Client: Our target is a bacterial addiction module antidote protein of the HigA family, with this sequence: MKTRDRRPTSVGEMLKEEFLLPLGLTQREFAEHLGLEVKAINRLVNNKTSISPIMALKIASALGTTPEFWMNLQIANDLWELKNSDIELPRPISA

The starting design is this minibinder: MSIEEKFNEFLSAQKSKFREFLKEKEKEGSLAAKVKVYAFLASMLFDLEQFVDENAKNPEEADYYYEKTEEAREELKTEIKKAFQ

How does it sit?

Consultant: All structures and effects I describe come from prediction rather than measurement, and real binding may differ. The binder's second helix lies across a hydrophobic patch: K34, V35, Y38, A39, A42 and F46 cover the target's F19, P22, L23, L63, F69, N72 and L73. Nearby, binder E49 and D53 form salt bridges with target R4. From the third helix, Y66 also meets R4, P59 rests on target T3 and D5, and R73 and K77 pair with target E18.

Client: What happens with P59N and R73Y together?

Consultant: Predicted affinity decreases sharply. N59 hydrogen-bonds to target T3 and D5, while Y73 replaces the salt bridge to target E18 with a hydrogen bond. The salt bridges to target R4 also vanish. Lost charge pairing may outweigh the new bonds, though neither change can be blamed individually.

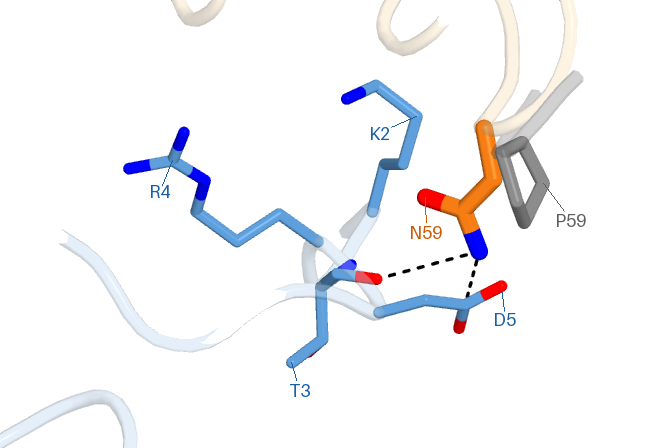
P59N beside target K2, T3, R4 and D5, with the old side chain gray, the new one orange and target residues blue. Here and below, any dashes link polar atoms that lie close in one sampled model; the text follows the consensus of the predictions, so the two can differ.

Client: And P59F by itself?

Consultant: This mutant shows a large decrease in predicted affinity. Phenylalanine lies against target T3 and D5 as proline does, but target R4 loses its salt bridges and its hydrogen bond with binder Y66. The bulky ring may displace this stretch of the target.

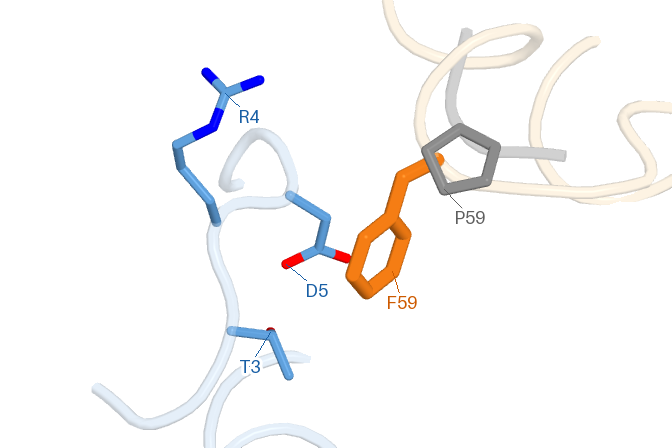
P59F with target T3, R4 and D5.

Client: What does A39S do, in the second helix?

Consultant: It decreases predicted affinity. Alanine nestles against target F19, whereas serine gives up that contact and hydrogen-bonds to the backbone of target G64. Burying a hydroxyl means stripping away its water, a cost the new bond probably fails to repay.

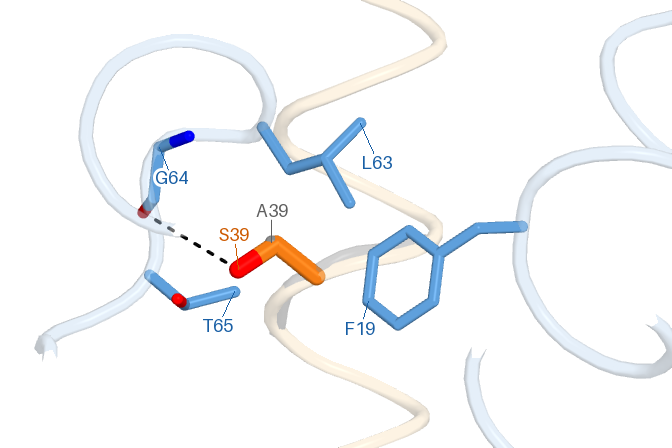
A39S among target F19, L63, G64 and T65.

Client: How about E49S with K57Q?

Consultant: Predicted affinity increases, making this the best design so far. S49 holds target R4 by a hydrogen bond instead of a salt bridge. In the binder's loop, position 57 goes from grazing target T3 to grazing K2, and the backbone of binder A56 gains a hydrogen bond to K2. The target's N-terminal stretch may settle more comfortably, but the credit belongs to the pair.

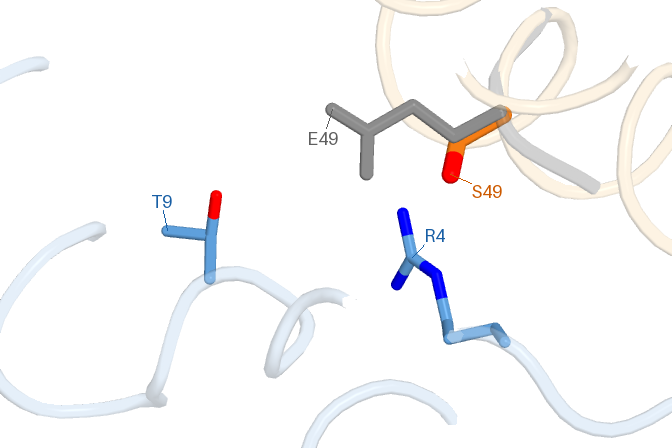
E49S near target R4 and T9.

Client: Building on that, what about Y38W and A39L?

Consultant: Predicted affinity decreases steeply, and the model cannot place the binder reliably. The original tyrosine covers target P22 and L23, and the alanine faces F19. Enlarging both neighbors may overfill a close-fitting surface.

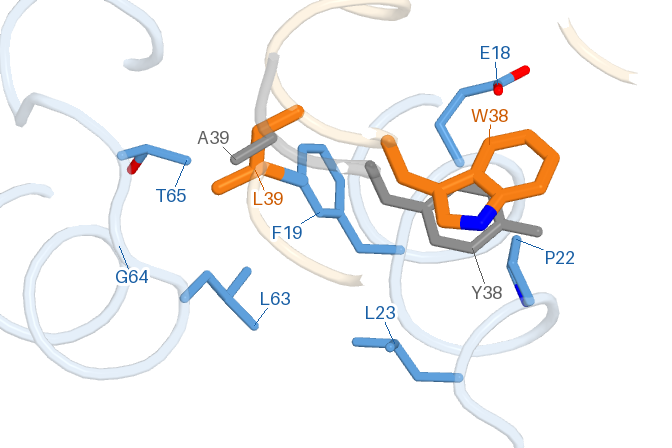
A39L and Y38W with target F19, P22, L23 and nearby residues.

Client: What comes of E54L?

Consultant: Predicted affinity stays about the same, so the change is not kept. The glutamate only brushes target K2, and leucine finds no lasting partner. Binder A56 loses its hydrogen bond to K2, which suggests that bond matters little.

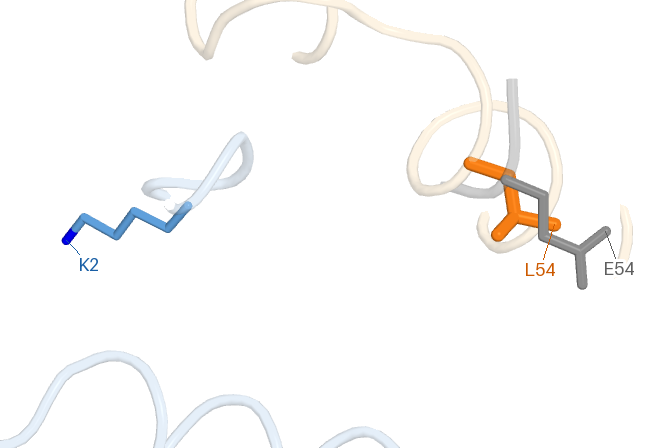
E54L near target K2.

Client: Suppose we combine F46R and R73Y?

Consultant: The result is a large decrease in predicted affinity, with no dependable model of the complex. F46 normally lies against target F69, N72 and L73, a largely nonpolar site ill suited to arginine's charge. Tyrosine at 73 also cannot form a salt bridge with target E18, so either change could contribute.

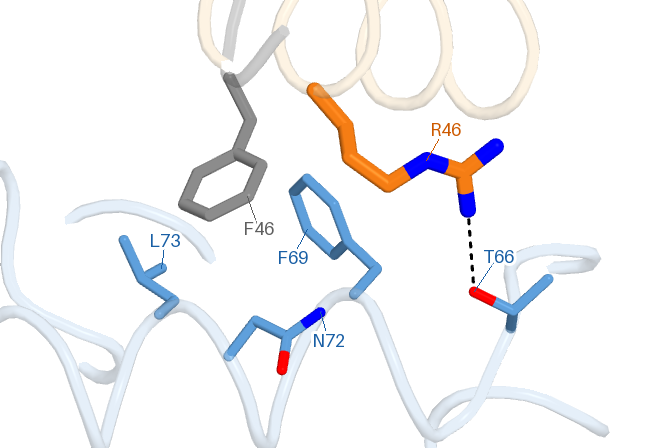
F46R facing target T66, F69, N72 and L73.

Client: And A39S paired with D63E?

Consultant: Predicted affinity decreases. Binder E63 keeps the salt bridge to target R6 and avoids the aspartate's close approach to the like-charged target D5. But serine again trades packing on target F19 for a hydrogen bond to G64. Since A39S alone is unfavorable, it is the likelier cause.

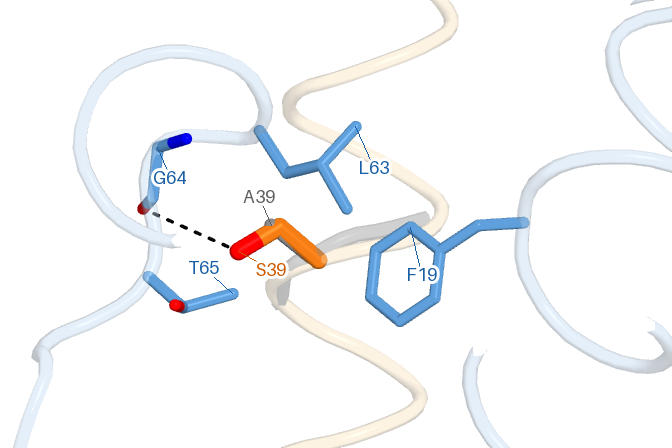
A39S amid target F19, L63, G64 and T65.

Client: How does K34H fare?

Consultant: There is a decrease in predicted affinity. Histidine leans on target L23 just as lysine does. Elsewhere, binder Y38 gains contact with target F19 and binder A56 loses its bond to target K2, but these shifts offer no clear explanation.

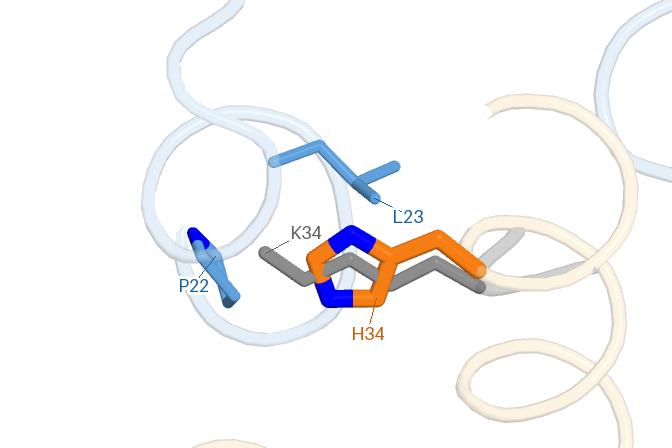
K34H beside target P22 and L23.

Client: What about N58Q, in the loop?

Consultant: Predicted affinity is essentially unchanged, and N58 stays. Asparagine skims target K2, while the longer glutamine has no consistent contact. The bond from binder A56 to K2 disappears here too, at no evident cost.

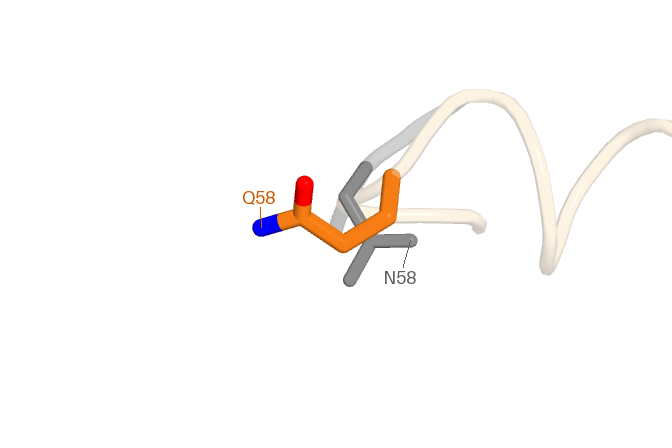
N58Q, with no target residue near enough to draw.

Client: What if we make Q57E and K77D?

Consultant: Together they decrease predicted affinity. Position 57 loses only a glancing touch with target K2. K77, however, forms a salt bridge with target E18 and a hydrogen bond to the backbone of E17, and aspartate keeps neither. Binder R73 also stops packing against E18. An acid facing these glutamates is a plausible cause, though it is not tested alone.

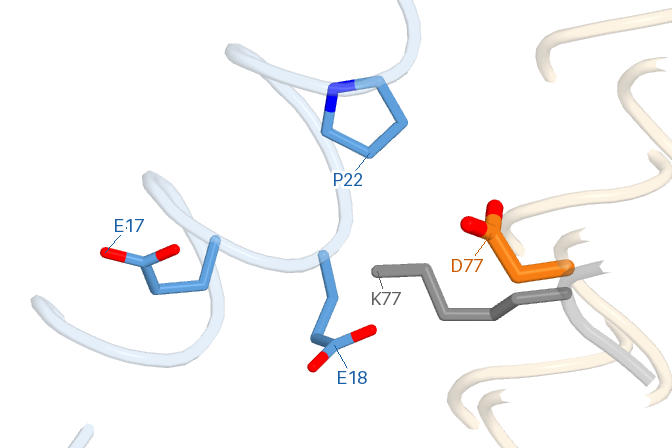
K77D opposite target E17, E18 and P22.

Client: And Y38E with D63I?

Consultant: Predicted affinity decreases greatly, and the binder's position becomes uncertain. Glutamate replaces the ring covering target P22 and L23 with a charge, while isoleucine removes the acid that pairs with target R6. Both could hurt.

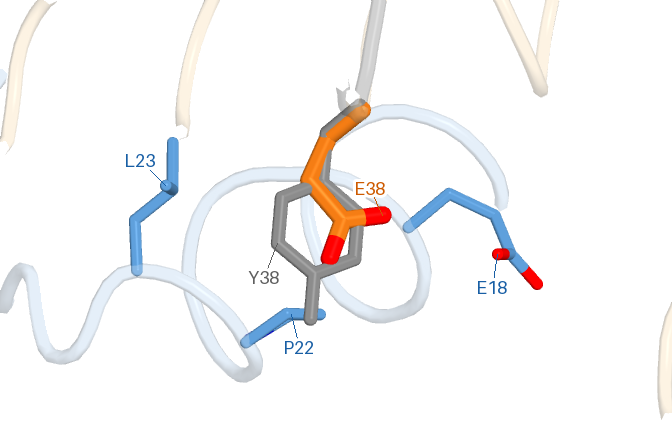
Y38E near target E18, P22 and L23.

Client: How do A42L and D53Y turn out?

Consultant: This mutant's predicted affinity decreases sharply, with no trustworthy docking arrangement. A42 fits against target F19 and F69, where leucine may be too large. Tyrosine at 53 meanwhile cannot reproduce the salt bridge to target R4. The two effects cannot be separated.

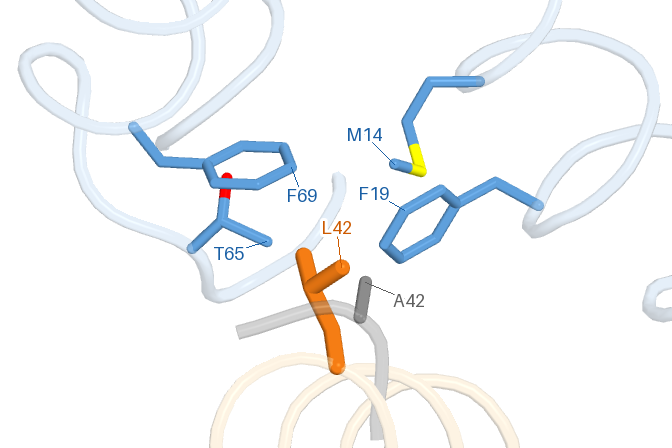
A42L among target M14, F19, T65 and F69.

Client: What about S49K plus Y66M?

Consultant: They bring a steep decrease in predicted affinity. Binder S49 and Y66 both hydrogen-bond to target R4, and the tyrosine packs against it too. In the mutant, lysine merely grazes target T9, methionine rests on target R6, and packing on target D5 and E18 is reduced. Withdrawing R4's partners while bringing a positive charge nearby probably unsettles this region.

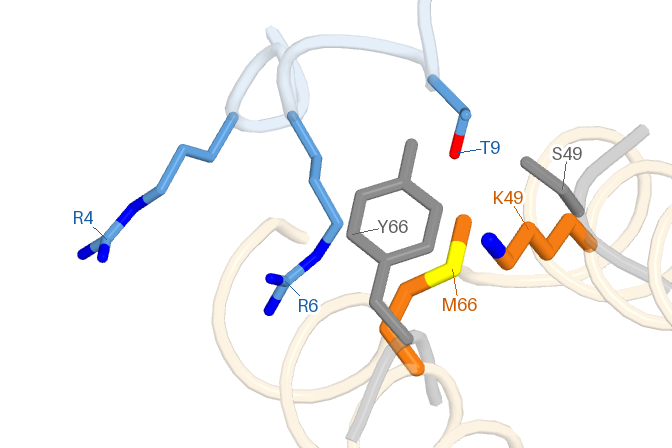
Y66M and S49K around target R4, R6 and T9.

Client: And P59I together with K77H?

Consultant: Predicted affinity holds about level, so neither is adopted. Isoleucine touches target D5 more lightly than proline does, and binder D63 loses its salt bridge to target R6. H77 replaces lysine's salt bridge to target E18 with a hydrogen bond and packs against target P22. Gains and losses may cancel, but proline at 59 appears not to be indispensable.

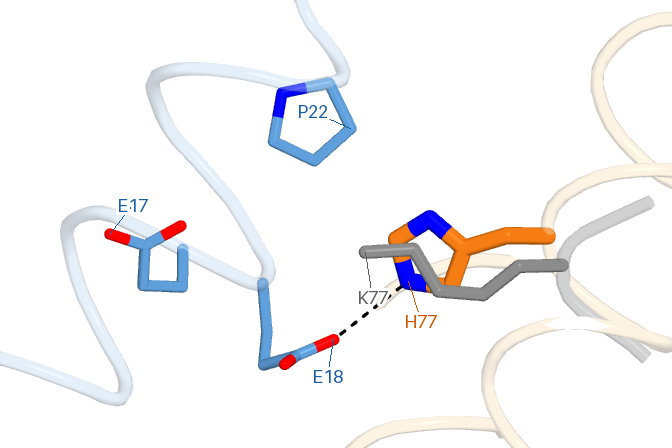
K77H beside target E17, E18 and P22.

Client: What does S43E do?

Consultant: It increases predicted affinity and joins the best design so far. Serine hardly reaches target F69. The longer glutamate packs against target T65 and F69 and hydrogen-bonds to the backbone of target T66. It seems to suit the rim of the hydrophobic patch, with its carbon chain covering surface and its carboxylate finding a polar partner.

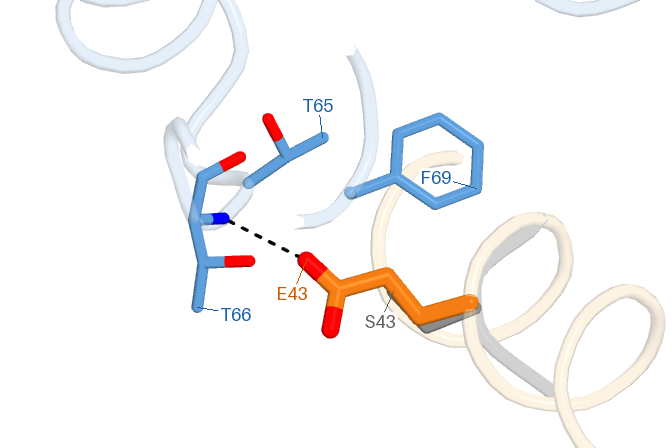
S43E with target T65, T66 and F69.

Client: With that in place, what about Q57K and K82E?

Consultant: Predicted affinity barely moves, and both are left out. Position 57 shifts from brushing target M1 and T3 to brushing K2, while binder position 82 has no stable contact either way. Returning to lysine at so little cost hints that E49S matters more than K57Q in their shared gain.

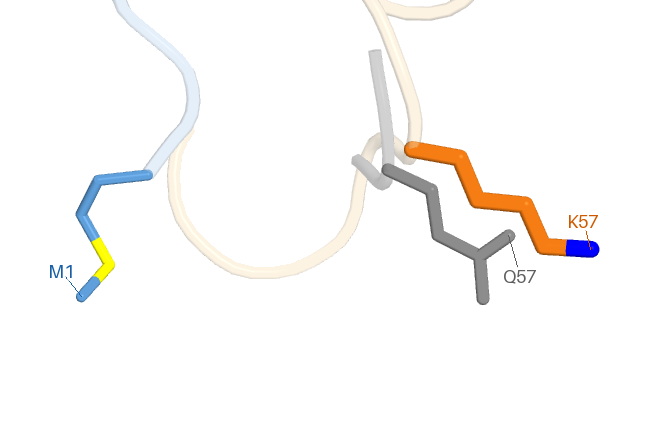
Q57K near target M1.

Client: How does Y38D do on its own?

Consultant: Predicted affinity decreases by a large margin. Tyrosine's packing on target P22 and L23 gives way to faint touches with E18, F19 and L23. Binder K34 also loses L23, and new packing by binder L31 and A39 does not compensate. A short acid probably leaves the patch poorly covered and may repel target E18. This single change is the clearest evidence for the ring's value.

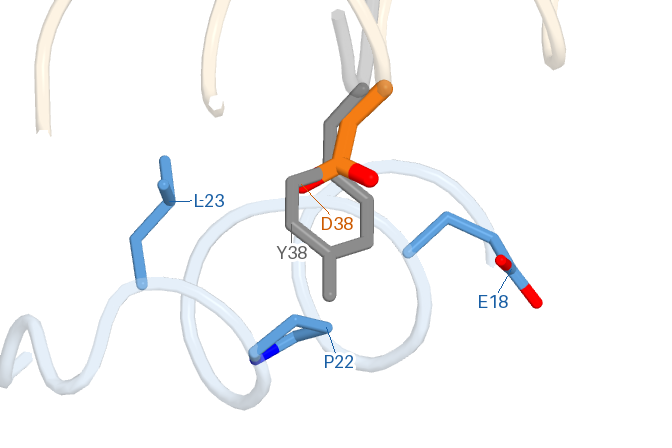
Y38D facing target E18, P22 and L23.

Client: And T69L with R73H, in the third helix?

Consultant: Predicted affinity increases, and both changes are kept. Histidine exchanges arginine's salt bridge to target E18 for a hydrogen bond. Binder position 69 has no persistent target contact before or after, although leucine generally favors a helix more than threonine does. The contacts do not explain the gain or show which change supplies it.

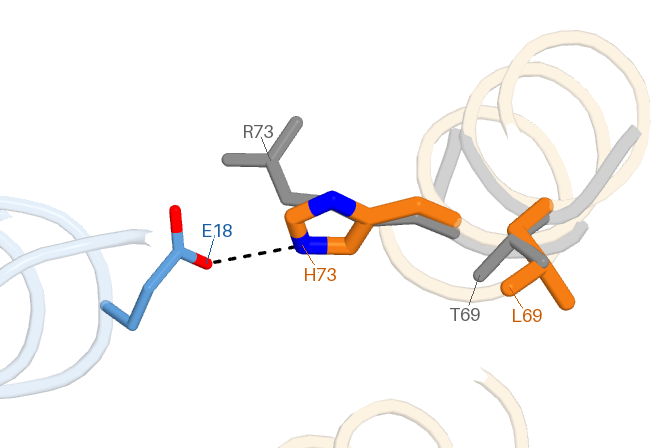
R73H and T69L, with target E18.

Client: Which design comes out best overall?

Consultant: That last mutant, carrying S43E, E49S, K57Q, T69L and R73H. Its predicted affinity is far above the starting design's, and its interface is modelled with confidence. Its sequence is: MSIEEKFNEFLSAQKSKFREFLKEKEKEGSLAAKVKVYAFLAEMLFDLSQFVDENAQNPEEADYYYEKLEEAHEELKTEIKKAFQ

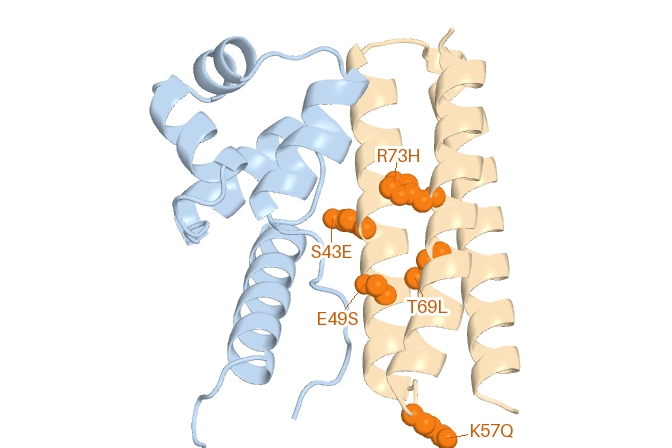
The final complex, with the target pale blue, the binder pale orange and side chains that differ from the start as orange spheres.

Client: So what does this target want from a binder?

Consultant: The predictions favor a close-fitting, mostly nonpolar helix face over the target's F19, P22, L23, L63, F69 and L73. On the binder, that means an aromatic ring at 38, lysine rather than histidine at 34, and alanine rather than serine at 39. V35, the small A42 and the aromatic F46 complete the face, though none is tested alone. At the rim, glutamate at 43 is favored for reaching target T65, T66 and F69.

Around that face, the predictions favor polar partners for the target's charges. Binder D53 and Y66 hold R4, with serine at 49 in the best design, and binder D63 pairs with R6. Target E18 is best served by hydrogen-bond donors such as histidine at 73 and lysine or histidine at 77, so a salt bridge is not always required.

They argue against an acid at 38 or phenylalanine at 59. From combined changes, they also caution against extra bulk at 38, 39 and 42, a positive charge at 46 or 49, and an acid at 77. The changes tried at 54, 58 and 82 make little predicted difference.